Substitutions in an antibody Fv against SdhE

The target is FAD assembly factor SdhE from Rhodospirillaceae: MDDRRKRILYRAKLRGMKETDLILGGFAEEFLAGMSDIELDQFETLLEEPDAHIMDWLFNRKPVPAEYDTPIMTRLKDFRLMPPE

The starting Fv, with its heavy chain (HC) and light chain (LC) each numbered sequentially: VH: QVQLVQSGAEVKKPGSSVKVSCKAFGGDFDGFIISWVRQAPGQGLEWMGRILPLFGTANYAQKFQGRVTLIADKSTNTAYMELSSLRSEDTAVYYCAGRFISGSDGGLIIWGQGTMVTVSS VL: DIQMTQSPSSLSASVGDRVTITCRASQGIEGSLAWYQQKPEKAPKSLIYAASYLQSGVPSRFSGSGSGTDFTLTISSLQPEDFATYYCQQRIDARRTFGGGTKVEIK

Predicted complex (target, then binder):
């Protein structure tokens, strides 16, 4: 795994909140190595957001902003294993 | 050192249920993602489902949807797989496997020893 | 569900041989493929993730390649301890289907 991917993996796993560490870190462990440059950019940009915002979007507490309404977000929601509403 | 230890072998009648346990030692259970995989005698591996113990949420293979329930008990560091309405074709070894996400040990995958479940009349 | 077809179902090879196993997905899975090794009466062991990345502690004689629908596991010089059954698994979606397996026997 290249240095960019290693840095992104570290940022996803060590956020300091158990919930985002598990979801974002677990997602990164699974998919990061295979991401395209576009997907890496989308994921890295999302990781800049506060955990509270990411949690609200992942658990459908607030609508996902258009900026983050990407295939990465769709796959993250699938990864979090929430039952259908 | 993190280990997953499963419950012992079981013999069941068709139509009954089985509940296999998978206890984690040496690690924080909240940091695990636990998968369940089975293997019928002489056959390949079959993915059944996955649970995130921190949230208690799970997803299942379509084949098992409605018959399998995955449970995590954080107080005992134990995951459970319950399979209902057993049939003879459910005879298999059932494995749990854990990926530990927390800390510098991230990416490590450990497997339980397997639990033989035999369904016969 | 995404079907995973492995070939061959079994093969015989000598120590030192180059062994190639293939795995084909019924639809595109990008690079989201894992390889596992299982010895008789043992739990499976993870070898490769994301099609080509070796799991920690796996010998460098193992390599993986491919993307999309066609994937290959290669053992560059077969060792006595490599006698096992090998499985691919797609991991692109939540239903994580395994291939049927390839049994590698030493001649």
């Amino acid at each position: 795994m290249d240095d960019r991917r290693k840095r992104i993996l570290y940022r996803a796993k060590l956020r300091g909140m158990k919930e985002t560490d598990l979801i974002l870190g677990g997602f990164a462990e699974e998919f990061l190595a295979g991401m395209s440059d576009i997907e890496l950019d989308q994921f890295e940009t999302l990781l800049e957001e506060p955990d509270a915002h990411i949690m609200d979007w992942l658990f459908n507490r607030k609508p996902v902003p258009a900026e983050y309404d990407t295939p990465i977000m769709t796959r993250l929601k699938d990864f979090r294993l929430m039952p259908p509403e | 050192q993190v280990q997953l230890v499963q419950s012992g072998a079981e013999v069941k009648k068709p139509g009954s249920s089985v509940k296999v346990s998978c206890k984690a030692f040496g690690g924080d259970f909240d940091g695990f993602i636990i998968s369940w995989v089975r293997q019928a005698p002489g056959q390949g591996l079959e993915w059944m489902g996955r649970i995130l113990p921190l949230f208690g949420t799970a997803n299942y293979a379509q084949k098992f949807q409605g018959r399998v329930t995955l449970i995590a008990d954080k107080s005992t560091n134990t995951a459970y797989m319950e399979l209902s309405s057993l049939r003879s074709e459910d005879t298999a070894v059932y494995y749990c496997a854990g990926r530990f996400i927390s800390g510098s040990d991230g990416g490590l995958i450990i497997w339980g020893q397997g639990t033989m479940v035999t369904v016969s009349s | 569900d995404i079907q995973m077809t492995q070939s061959p179902s079994s093969l015989s090879a000598s120590v030192g041989d180059r062994v190639t196993i293939t795995c084909r997905a019924s639809q595109g899975i990008e690079g989201s493929l894992a390889w596992y090794q299982q010895k008789p009466e043992k739990a499976p062991k993870s070898l490769i993730y994301a099609a080509s990345y070796l799991q920690s502690g796996v010998p460098s004689r193992f390599s993986g390649s491919g993307s999309g629908t066609d994937f290959t596991l290669t053992i560059s010089s077969l060792q006595p301890e490599d006698f096992a059954t090998y499985y691919c698994q797609q991991r692109i979606d939540a239903r994580r289907t395994f291939g049927g397996g390839t049994k590698v026997e030493i001649k």

All structures and binding effects here are computed rather than measured, and may be mistaken.

Round 1. The substitution HC p.Gly107Ser changes a CDR-H3 glycine whose backbone hydrogen-bonds to target Glu29. It is predicted to boost binding and enters the parent sequence, the best design so far, on which each round builds. Serine keeps the bond, the HC Gly106 backbone also reaches target Glu29, and HC Leu52 gains contact with target Arg80. Being less flexible than glycine, serine may steady the loop.

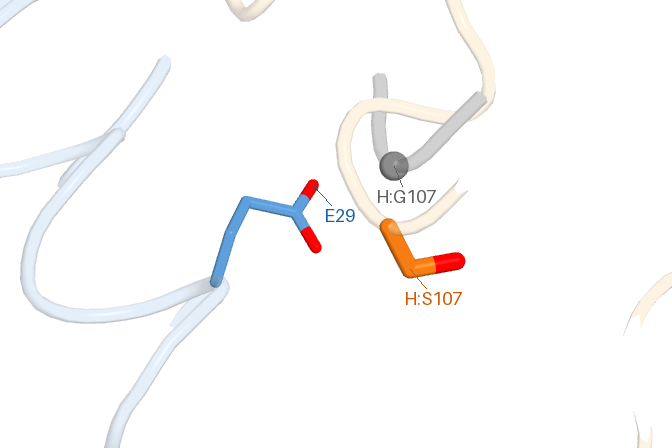
HC p.Gly107Ser beside target Glu29, with the old residue in gray, the new one in orange and the target in blue. These views use one predicted model apiece and draw its polar contacts as dashes; the text counts only contacts that most of the models share.

Round 2. HC p.Leu54Ser replaces a CDR-H2 leucine lying against target Lys18, Glu19 and Leu22, while LC p.Ser32Met replaces a CDR-L1 serine that grazes target Phe31. The pair is predicted to diminish binding sharply and is dropped. The variant cannot be placed reliably on the target, so its contacts are unknown. Losing leucine's nonpolar surface could be responsible, as could crowding by methionine.

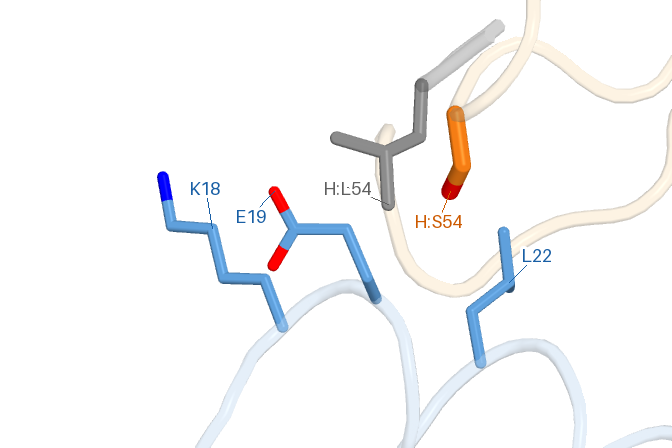
HC p.Leu54Ser, laid onto the pose of the parent sequence, with target Lys18, Glu19 and Leu22.

Round 3. In CDR-L3, LC p.Ile92Tyr comes with LC p.Ala94Ser. The isoleucine only brushes target Phe31 and Arg75, and the alanine hardly reaches target Asp78. Together the substitutions are predicted to boost binding, and both join the parent sequence. Tyrosine rests against target Arg75, and serine hydrogen-bonds to target Asp78 through backbone and side chain. An aromatic ring suits arginine's flat charged group and a hydroxyl suits a carboxylate, so either or both may contribute.

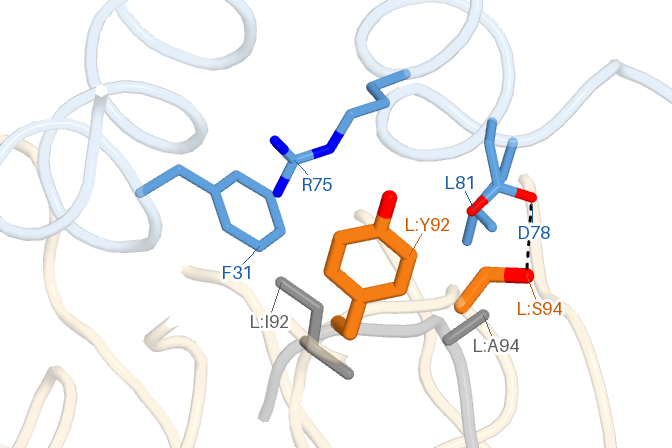
LC p.Ile92Tyr and LC p.Ala94Ser with target Phe31, Arg75, Asp78 and Leu81.

Round 4. HC p.Ile109Tyr alters a CDR-H3 residue that has no lasting contact with the target. The change is predicted to diminish binding, so isoleucine stays. Tyrosine finds no steady partner either, and HC Arg99 stops leaning on target Glu30. The larger ring may act indirectly by disturbing the loop.

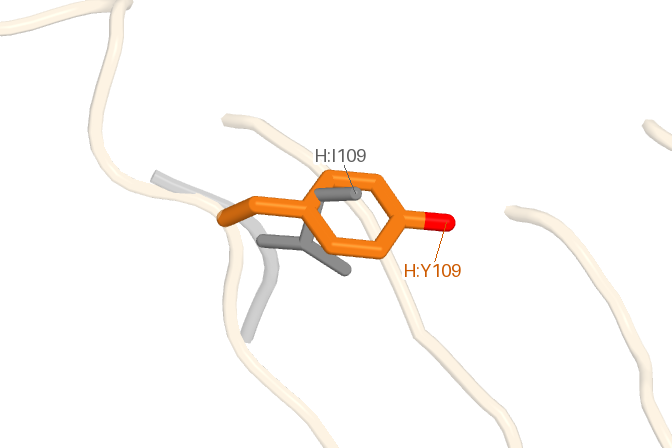
HC p.Ile109Tyr, with no target residue near enough to be drawn.

Round 5. HC p.Leu54Phe is paired with LC p.Arg91Tyr. The leucine contacts target Lys18, Glu19 and Leu22, and the CDR-L3 arginine lies against target Glu30 in a salt bridge. This combination is predicted to diminish binding greatly, and neither change is kept. Phenylalanine misses target Lys18, and tyrosine touches target Glu30 and Phe31 without pairing charges. HC Asp28 loses its salt bridge to target Lys18, and HC Ile33 and Leu52 leave target Leu22. New contacts from LC Glu30 to target Ser36 and Glu39 apparently cannot compensate, though the loss cannot be assigned to either substitution here.

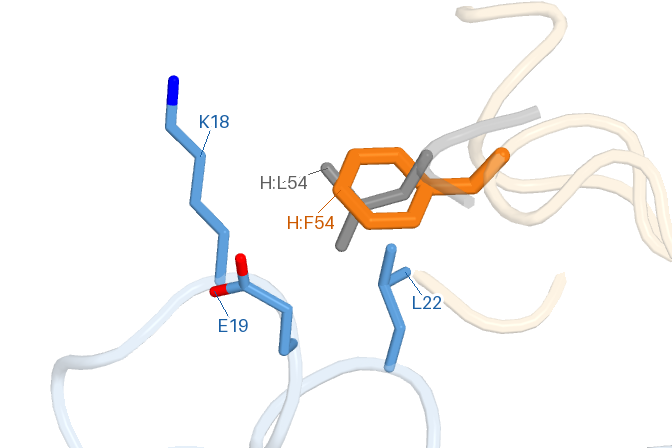
HC p.Leu54Phe from the paired variant, with target Lys18, Glu19 and Leu22.

Round 6. HC p.Leu54Phe is now made alone, at the same leucine facing target Lys18, Glu19 and Leu22. By itself it is predicted to diminish binding steeply, and the parent sequence stands. The ring touches the same residues, but HC Ile33 and Leu52 again lose target Leu22, and HC Leu52 also loses target Arg80. The extra bulk probably displaces its neighbors, suggesting that shape matters here as well as hydrophobicity.

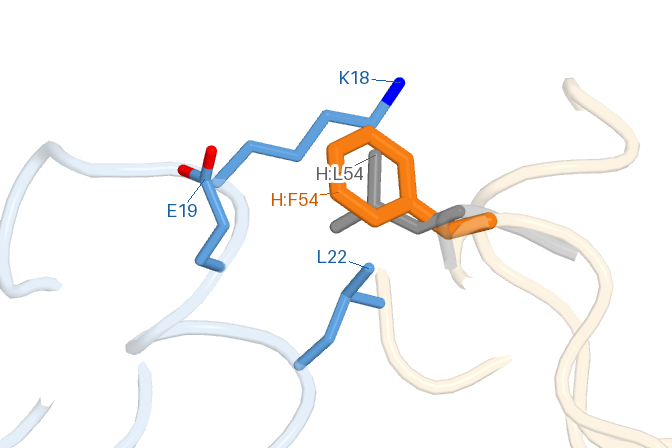
HC p.Leu54Phe alone, with target Lys18, Glu19 and Leu22.

Round 7. HC p.Ser107Asp changes the serine whose backbone bonds to target Glu29, and LC p.Tyr53Glu changes a CDR-L2 tyrosine resting on target Met1 and Ala33. The two are predicted to diminish binding severely and are discarded. Aspartate puts a negative charge beside target Glu29, and the new glutamate only skims target Met1. HC Arg99 and Ile101 also lose their hold on target Glu29. Charge repulsion and the missing aromatic surface are both plausible causes.

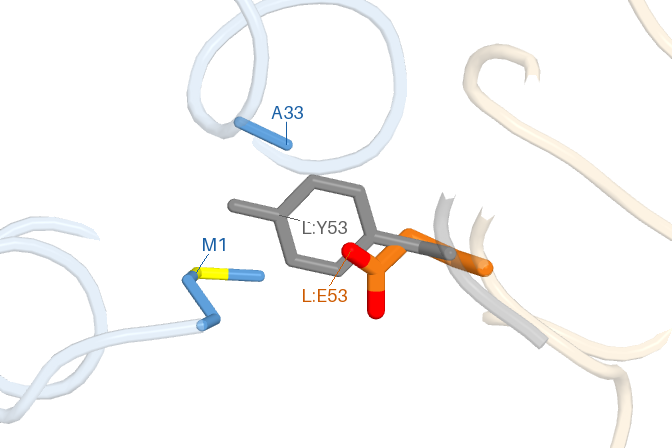
LC p.Tyr53Glu with target Met1 and Ala33.

Round 8. HC p.Ala58Leu, at a CDR-H2 alanine just within reach of target Leu81, accompanies LC p.Tyr53Asp, at the tyrosine covering target Met1 and Ala33. They are predicted to diminish binding and are not carried forward. Leucine meets target Pro84 and forms a main-chain hydrogen bond with target Met82, but aspartate scarcely touches target Ala33. HC Arg99 shifts its bond from the backbone of target Glu29 to that of Gly26, while HC Ile101 leaves that glutamate and the like-charged HC Asp105 approaches it. These shifts and the lost ring may outweigh the added contacts.

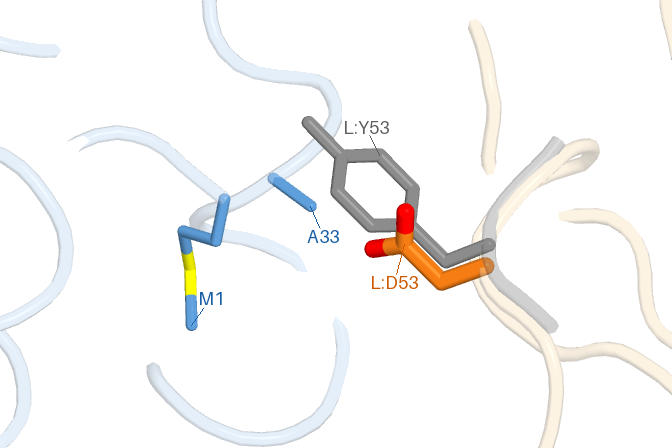
LC p.Tyr53Asp with target Met1 and Ala33.

Round 9. HC p.Phe55Leu replaces a CDR-H2 ring nestled among target Glu19, Leu22, Ile23 and Phe59, and HC p.Ser107Thr replaces the serine bonded to target Glu29. The parent sequence is retained, as the pair is predicted to diminish binding. Leucine reaches only target Ile23 and Phe59, and neither threonine nor HC Arg99 holds a hydrogen bond to target Glu29. Leucine may underfill the patch, and threonine's branching may reshape the loop.

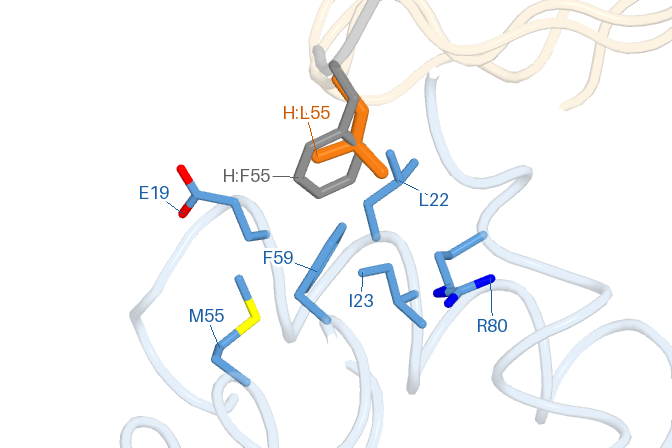
HC p.Phe55Leu among target residues including Glu19, Leu22, Ile23 and Phe59.

Round 10. HC p.Thr57Gly changes a CDR-H2 threonine that hydrogen-bonds to the backbone of target Leu81 and sits against Leu81 and Pro83. This substitution is predicted to diminish binding and is set aside. Glycine makes only glancing contact with those residues. Threonine likely suits this target loop by offering both a hydroxyl for the backbone and a methyl group for nonpolar side chains.

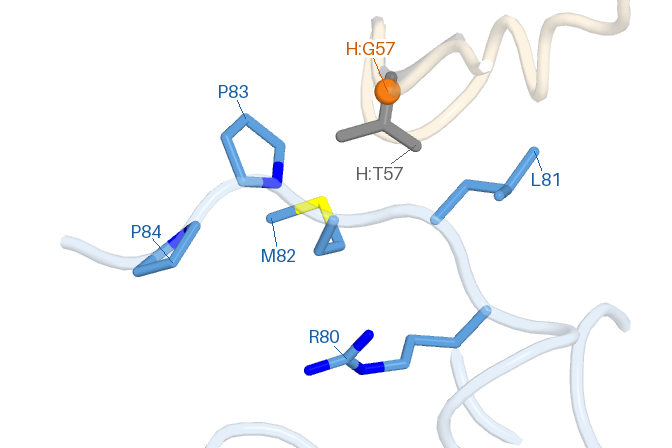
HC p.Thr57Gly beside the target stretch from Arg80 to Pro84.

Round 11. HC p.Ser107Arg and LC p.Ser94Gly replace serines that hydrogen-bond to target Glu29 and Asp78, respectively. Jointly they are predicted to diminish binding strongly, so both serines remain. Arginine forms a salt bridge with target Glu29, and glycine keeps only the backbone bond to target Asp78. HC Arg99 trades its bond to target Glu29 for one to Gly26 and loses its packing against Glu30, while HC Ile101 leaves target Glu29. A new salt bridge seemingly cannot pay for a rearranged loop and a missing hydroxyl.

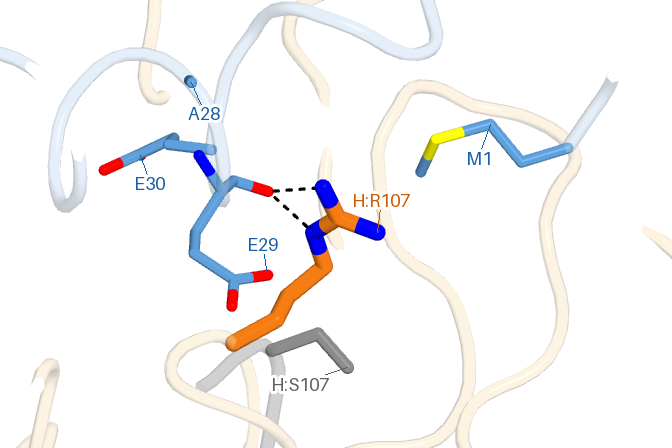
HC p.Ser107Arg with target Met1, Ala28, Glu29 and Glu30.

Round 12. HC p.Thr57Gly returns with HC p.Gly106Pro. The threonine engages target Leu81 and Pro83, and the CDR-H3 glycine lightly touches target Lys13 and Glu29. The double change is predicted to diminish binding sharply and is not adopted. HC Gly57 merely skirts the target loop, and proline presses on target Glu29. HC Leu52, Arg99 and Ile101 lose contacts with target Leu22, Glu29 and Gly25, respectively. Since the drop exceeds that of round 10, proline probably adds its own cost.

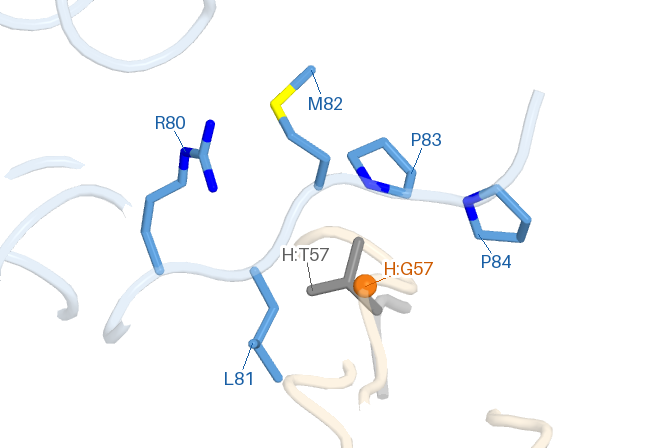
HC p.Thr57Gly from the paired variant, with target Arg80 through Pro84.

Round 13. HC p.Gly106Pro is tested separately, at the glycine bordering target Lys13 and Glu29. It too is predicted to diminish binding greatly, leaving the parent sequence unchanged. Proline again meets target Glu29, but HC Arg99 and Ile101 lose their contacts with that residue, and the HC Gly103 backbone releases target Lys13. Proline restricts the backbone and lacks an amide hydrogen, so it may prevent a loop shape that glycine allows.

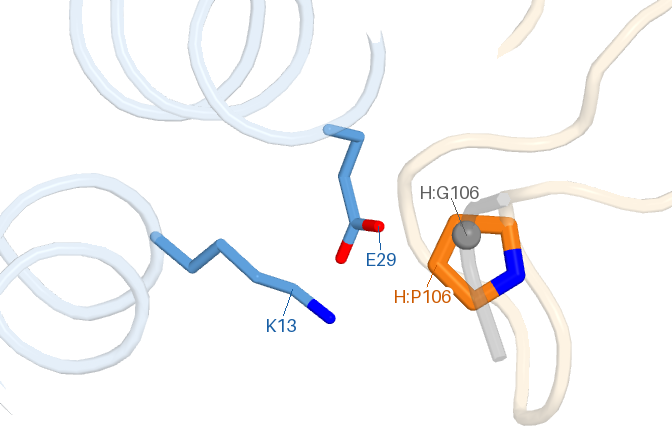
HC p.Gly106Pro with target Lys13 and Glu29.

Round 14. HC p.Ser107Gly restores the starting residue where serine's backbone bonds to target Glu29. The reversal is predicted to diminish binding, and serine is kept. Glycine now only grazes that glutamate, and HC Arg99 loses both its bond to the target Glu29 backbone and its packing against Glu30. As in round 1, serine appears to help by organizing the loop.

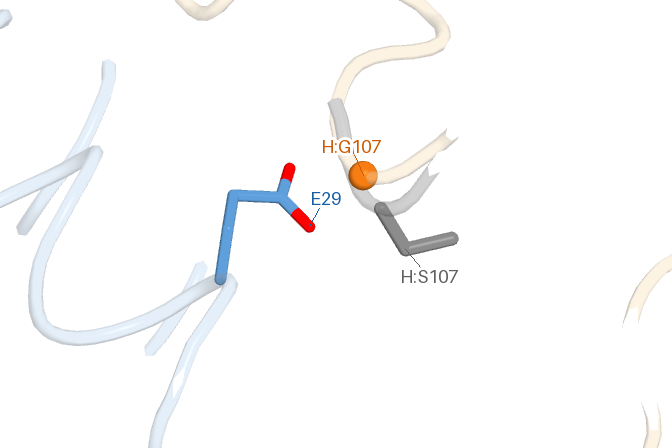
HC p.Ser107Gly with target Glu29.

Round 15. In CDR-H1, HC p.Asp30Gly replaces an aspartate salt-bridged to target Lys18, and HC p.Gly31Lys replaces a glycine in faint contact with target Leu22. These substitutions are predicted to diminish binding and are left out. The new lysine lies along target Lys18 and pairs with target Asp21, but the original bridge is gone. HC Arg99 and Ile101 also lose contacts around target Glu29 and Glu30. The exchange may shift the Fv on the target, though the individual effects are unresolved.

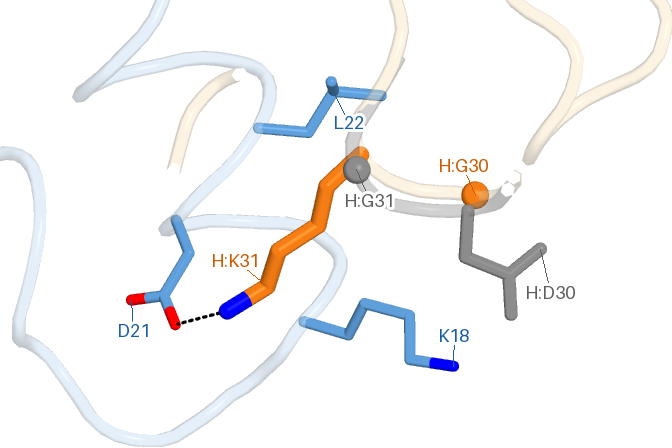
HC p.Asp30Gly and HC p.Gly31Lys with target Lys18, Asp21 and Leu22.

The best design overall comes from round 3 and carries HC p.Gly107Ser, LC p.Ile92Tyr and LC p.Ala94Ser. Together they are predicted to boost binding greatly over the start, with moderate confidence in the modelled interface.

Its sequence is: VH: QVQLVQSGAEVKKPGSSVKVSCKAFGGDFDGFIISWVRQAPGQGLEWMGRILPLFGTANYAQKFQGRVTLIADKSTNTAYMELSSLRSEDTAVYYCAGRFISGSDGSLIIWGQGTMVTVSS VL: DIQMTQSPSSLSASVGDRVTITCRASQGIEGSLAWYQQKPEKAPKSLIYAASYLQSGVPSRFSGSGSGTDFTLTISSLQPEDFATYYCQQRYDSRRTFGGGTKVEIK

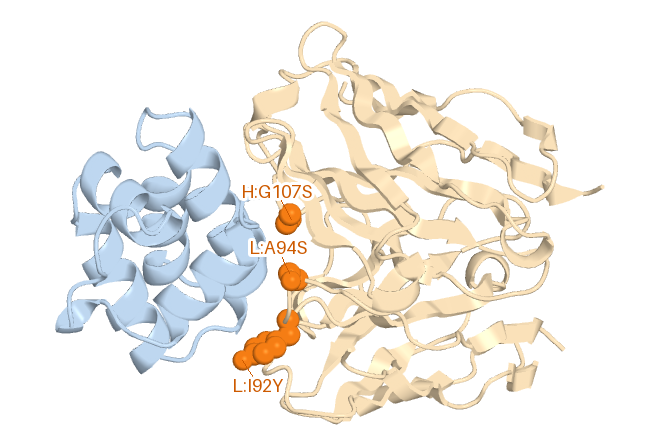
The final complex, with the target in pale blue, the Fv in pale orange and the side chains that differ from the start as orange spheres.

Against SdhE, the predictions favor a closely fitted nonpolar surface around target Leu22, formed by HC Ile33, Leu52, Leu54, Phe55 and Ile101. HC Thr57 supplies a small polar side chain for the target loop at Leu81. Complementary charges flank this core: HC Asp28 and Asp30 face target Lys18, while HC Arg99, LC Arg91 and LC Arg96 face target Glu30.

Near target Glu29, the models prefer glycine at HC position 106 and serine at 107. They also favor LC Tyr92 and Ser94 as a pair, giving target Arg75 a ring and Asp78 a hydroxyl. They disfavor phenylalanine at HC 54, glycine at HC 57 or 107, proline at HC 106 and tyrosine at HC 109. Acidic residues at LC 53 and either charge at HC 107 also look unfavorable, although these appear only in paired changes. Overall, the predictions favor adding contacts while preserving those already made with target Leu22, Glu29 and Glu30.